# Editing a minibinder against bacterial dCTP deaminase

The target was bacterial dCTP deaminase: MIQPDVWIERWGESGGVTPFAREQVNAASYDVRLGDHWICPTRDPEEQRAPRFKLFPREVVLATTLEYVRIPRQVACDLKLKSTFGRLWINHSLAGWCDPGFEGNITLELQNLGPEPFVLEAGRRIAQLIFMRMEAEPRIAYGEPGSSSHYQGQRGTTRARTL

The starting binder had 85 residues: GLNAQNPFEQVRALKKAIKELDVKGVADFLKANGLSELMMQILVMIFEKQVEKRLPKLSGEKKKRAEEILKMFREYREEARKRAQ

All structures and effects on binding below are a computational model's best guesses, and none was measured.

1. The first variant, F8N+L38V, edited two binder helices. F8 in helix 1 had nestled among the target's H37, I39, E47, L62, A63, T64 and T107, while L38 in helix 3 had rested on target V60. The predicted effect was strongly negative, so the start remained the current lead. No reliable binding arrangement emerged. Lost hydrophobic surface was a likely cause, though the two edits could not be judged separately.

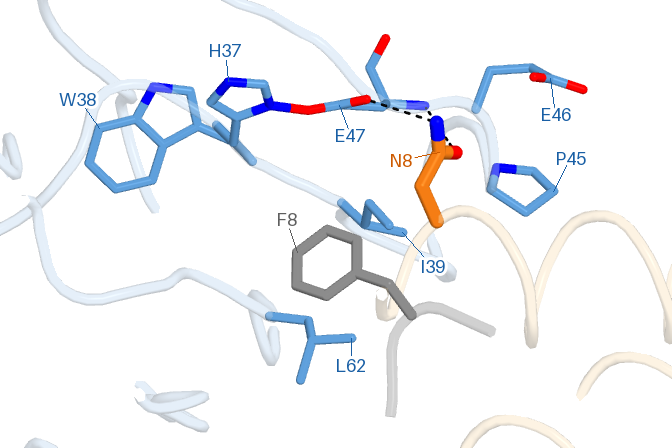
F8N near target H37, I39, E47 and L62, with the old side chain gray, the new one orange and target residues blue. Dashes in these pictures mark polar contacts in a single prediction; the text goes by what most predictions agree on, which may be fewer bonds.

2. M39R replaced a helix 3 methionine that had lain against target P41, V60 and L62. The variant underperformed by a wide margin in silico and was dropped. The binder could not be placed with confidence, probably because these nonpolar residues offered nothing to offset the cost of burying a charge.

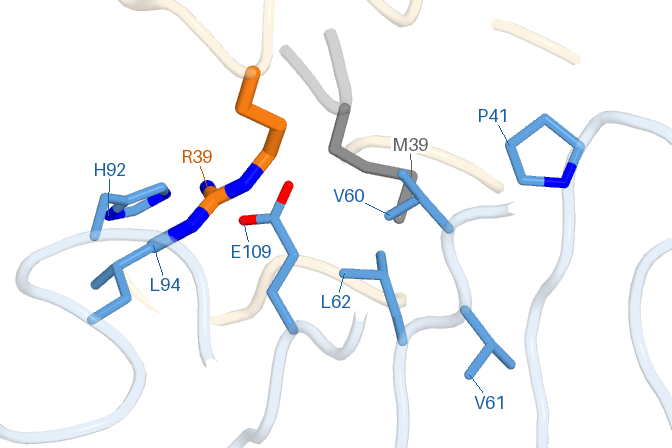
M39R beside target P41, V60, L62 and E109.

3. L35R changed the loop before helix 3, where leucine had leaned on target L62. The modelled interface deteriorated sharply, and leucine stayed. Again there was no convincing pose, suggesting that a charged side chain could not substitute for a greasy leucine-to-leucine contact.

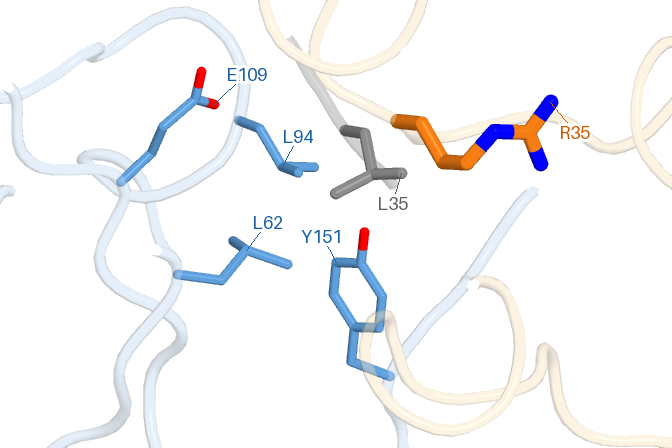
L35R with target L62, L94, E109 and Y151.

4. I46E put glutamate in helix 3, where isoleucine had only grazed target P41 and T42. The predicted effect was negative, and the current lead held. E46 settled against T42 and the binder shifted. Binder V11 and F47 reached target P41, and binder K15 hydrogen-bonded to the backbone of target R43, but binder M39 and I42 lost their hold on P41. That trade may have cost more than it returned.

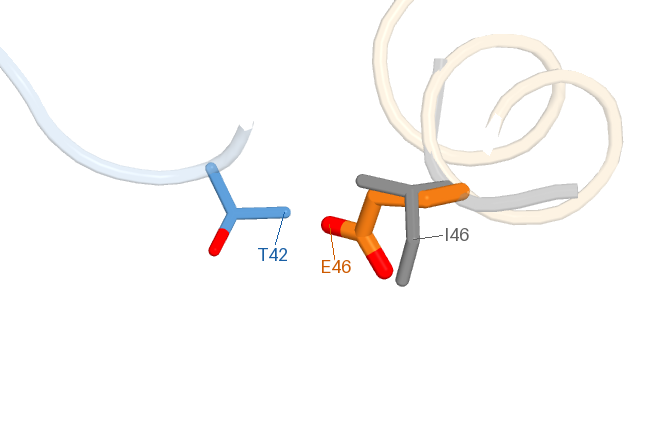
I46E beside target T42, with the old binder overlaid on the new pose.

5. P7A swapped out a helix 1 proline that had touched target L62 and T107. The predicted effect was about neutral, and the variant was not adopted. A7 kept only the T107 contact, while a shift let binder L2 meet target L94 and form backbone hydrogen bonds with T107. Gains and losses plausibly cancelled.

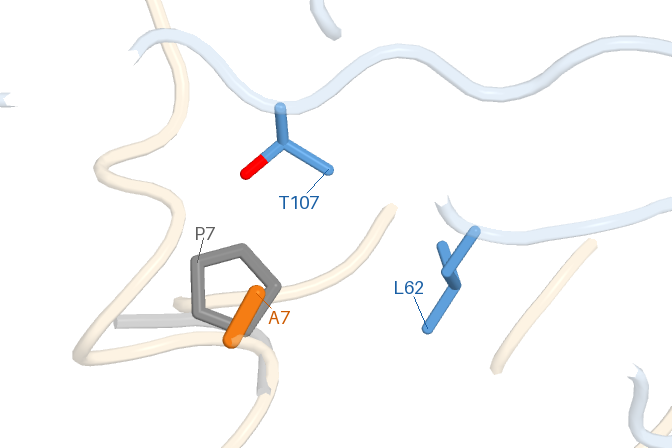
P7A next to target L62 and T107.

6. L43V shortened a helix 3 side chain that had sat on target P41. It underperformed in silico and was set aside. The prediction gave no dependable pose to inspect, but valine may have been too short to reach the proline ring, and it is also less comfortable in a helix than leucine.

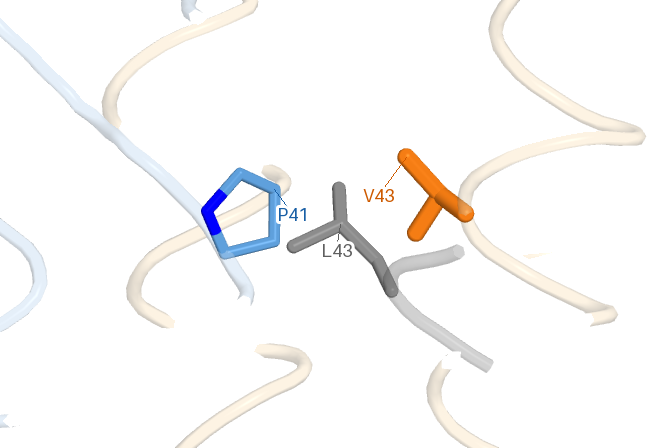
L43V facing target P41.

7. I46A placed alanine at the helix 3 position that had skimmed target P41 and T42. The modelled interface improved, making this the current lead. In the adjusted pose, A46 fitted against target P45 and binder I42 gained contact with target T42. A small, uncharged side chain apparently suited this target loop better than bulky isoleucine or charged glutamate.

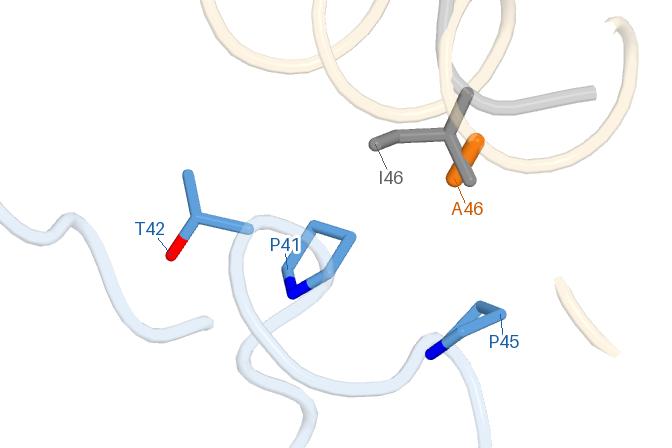
I46A alongside target P41, T42 and P45.

8. I42A trimmed the isoleucine one helical turn earlier, which had contacted target P41, T42 and V60. The variant outperformed the current lead in silico and replaced it, carrying both alanines. A42 touched only P41, while binder M39 picked up target V61 as the pose moved. Less bulk may have let helix 3 seat more comfortably, although the contacts alone did not explain the gain.

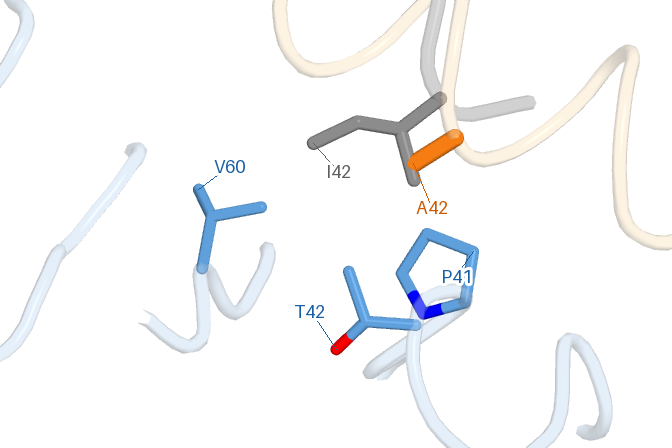
I42A with target P41, T42 and V60.

9. P7A+L35F paired edits in helix 1 and the loop before helix 3. Both old residues had touched target L62, and P7 had also met target T107. The predicted effect was positive, and both edits joined the current lead. A7 kept T107 and F35 lay against L62. The shifted binder also engaged its N-terminus: the backbones of G1 and L2 hydrogen-bonded to target W97 and T107, respectively, and N3 rested on target F102. This wider footprint probably helped. P7A had been neutral in an earlier background, but L35F was never tried alone, so the credit belonged to the pair.

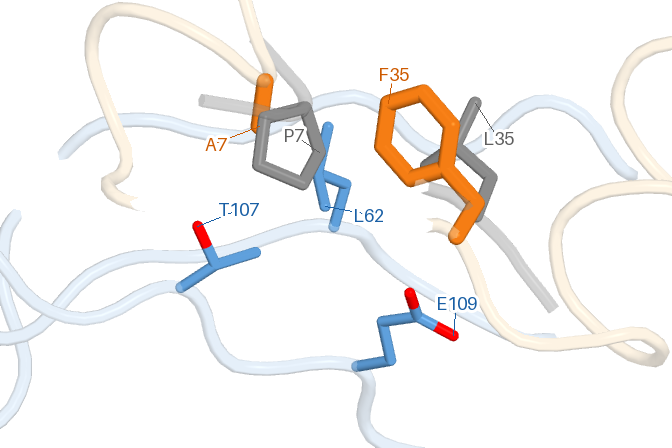
P7A+L35F near target L62, T107 and E109.

10. N3H+Q10R altered the N-terminal loop and helix 1. Besides touching target F102, N3 had hydrogen-bonded through its side chain to target Y142 and the E103 backbone, and through its backbone to T107 and Y142. Q10 had merely brushed target Q152. The modelled interface deteriorated, and neither edit was kept. After a shift, H3 made only faint contact with target N105, and R10 had no stable partner. Losing the asparagine's hydrogen bonds seemed the likelier cause, though Q10R could have contributed.

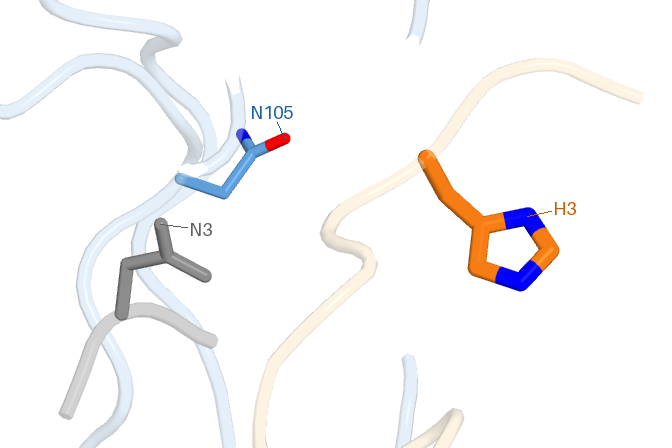
N3H near target N105, with the old binder superimposed on the new pose.

11. A4N+A32F enlarged two binder alanines. A4, at the start of helix 1, had tucked against target T64 and N105, its backbone hydrogen-bonding to N105 and T107. A32, in a loop, had touched target Y151. The pair underperformed in silico and was discarded. N4 held on to T107, F32 found no lasting contact, and binder G1, L2 and N3 lost hydrogen bonds as the pose moved. Extra bulk at either site may have displaced the binder.

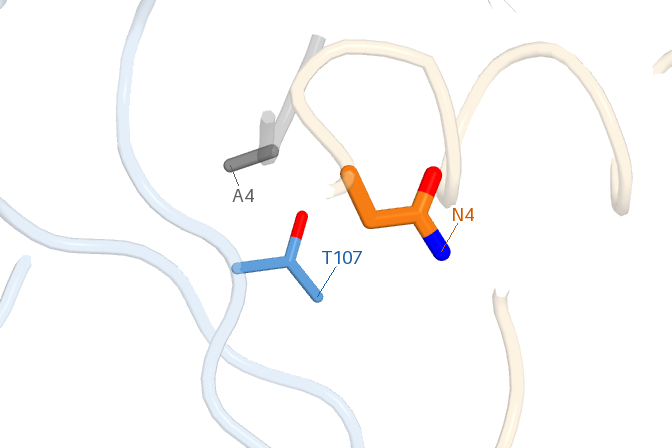
A4N beside target T107, with the old binder overlaid on the new pose.

12. N3G+F73L removed the side chain that had engaged target F102, E103 and Y142, and changed a helix 4 phenylalanine with no regular target contact. The predicted effect was negative, leaving the current lead in place. The pose shifted, G3 retained just a backbone hydrogen bond to target T107, and L73 stayed off the interface. As with histidine, the missing asparagine amide was a plausible cause, but an effect of F73L on the fold could not be excluded.

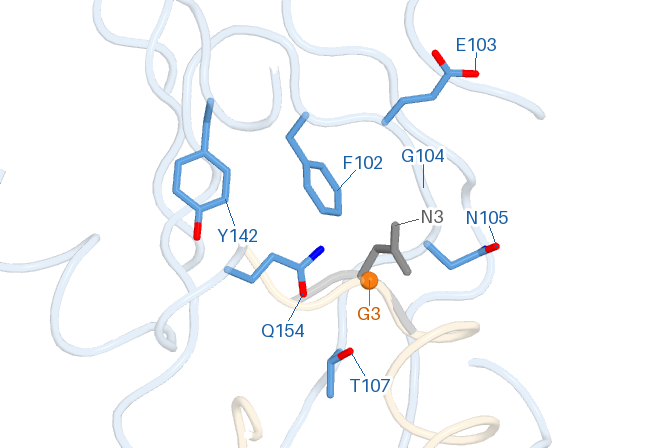
N3G among target F102, E103, T107 and Y142.

13. F8N, now alone, replaced the helix 1 ring that lay among target H37, W38, I39, E47, L62 and T64 in the current lead. The variant underperformed in silico, so phenylalanine remained. N8 only skimmed H37, I39 and L62, while a shift let binder Q5 hydrogen-bond to target N105. A small polar amide presumably could not cover this broad patch as the aromatic ring had.

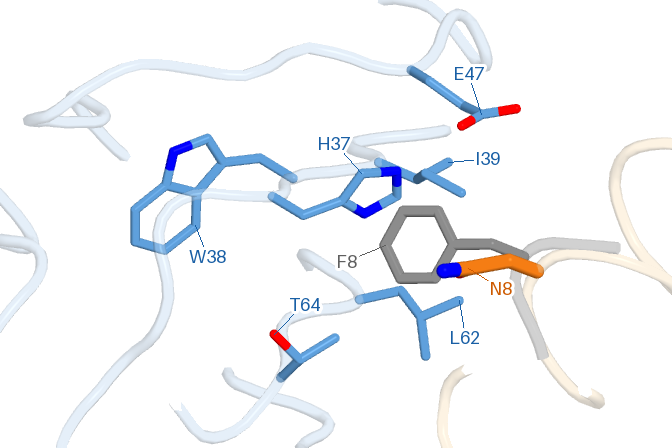
F8N with target H37, W38, I39, E47, L62 and T64.

14. F35V put valine at the loop position resting on target L62. The modelled interface deteriorated severely, and the edit was rejected. V35 left L62 and barely reached target L94 and E109. The binder moved, bringing its Q5 against target C98, F102 and Y142 but breaking contacts made by its G1, L2 and N3. Together with L35R, this suggested that the position needed both size and hydrophobicity.

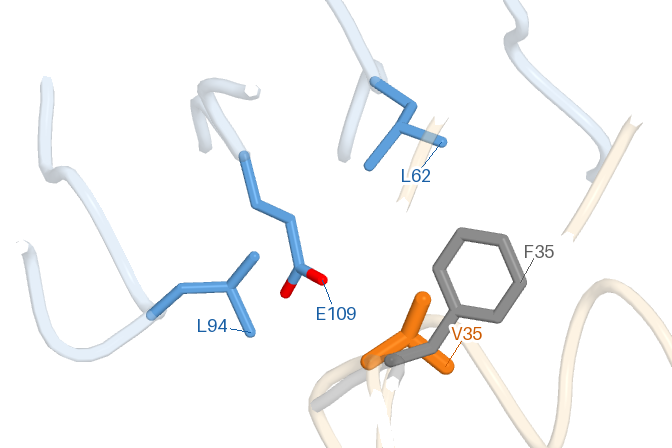
F35V near target L62, L94 and E109.

15. A4Q lengthened the helix 1 alanine that had fitted against target T64 and N105 and hydrogen-bonded to N105 and T107. Its predicted effect was negative, and alanine was retained. Q4 lost those contacts and only brushed target W97, while binder L2 moved onto target L94. Glutamine was probably too large to let the backbones approach closely, consistent with the variant containing A4N.

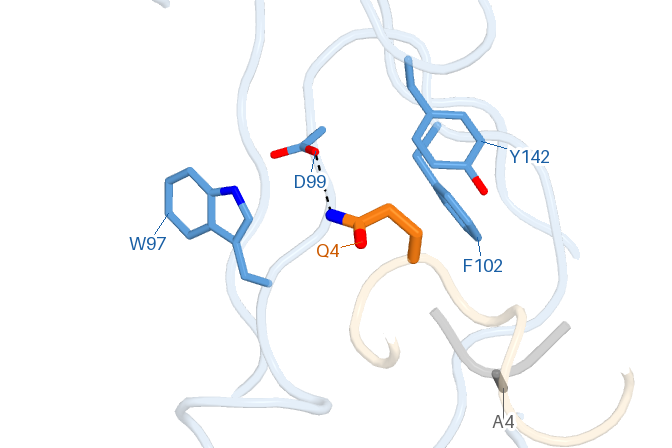
A4Q with target W97, D99, F102 and Y142, the old binder superimposed on the new pose.

The best design overall was variant 9, carrying P7A+L35F+I42A+I46A. It far outperformed the start in silico and had a confidently predicted interface.

Its sequence was: GLNAQNAFEQVRALKKAIKELDVKGVADFLKANGFSELMMQALVMAFEKQVEKRLPKLSGEKKKRAEEILKMFREYREEARKRAQ

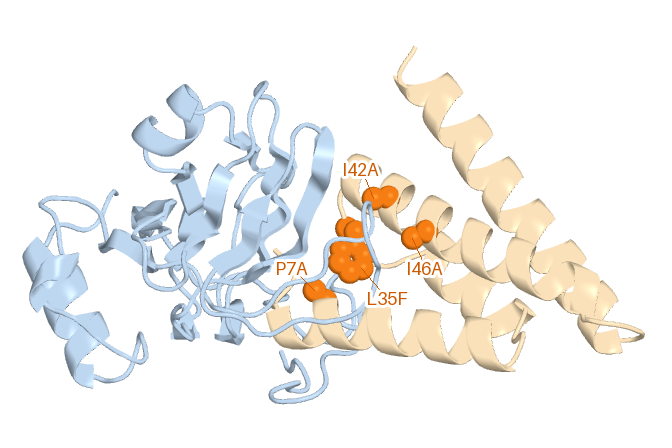
The final complex, with the target pale blue, the binder pale orange and side chains that differ from the start as orange spheres.

For this target, the predictions favored a hydrophobic center: an aromatic ring at binder position 8 against target H37, W38, I39 and L62, a large nonpolar residue at 35 on L62, and methionine at 39 across target P41, V60 and L62. Facing the target's P41 to P45 loop, they preferred small alanines at binder positions 42 and 46, with leucine kept at 43.

Polar contacts framed that center. The favored N-terminus had asparagine at 3 and alanine at 4, with backbone hydrogen bonds to target W97, N105 and T107. Binder R12 and K15 formed salt bridges with target E47 and E46, respectively, and binder S36 hydrogen-bonded to target E109, though no edit tested those positions. On the binder, the predictions argued against arginine at 35 or 39, glutamate at 46, smaller side chains at 8, 35 or 43, and added bulk at 4.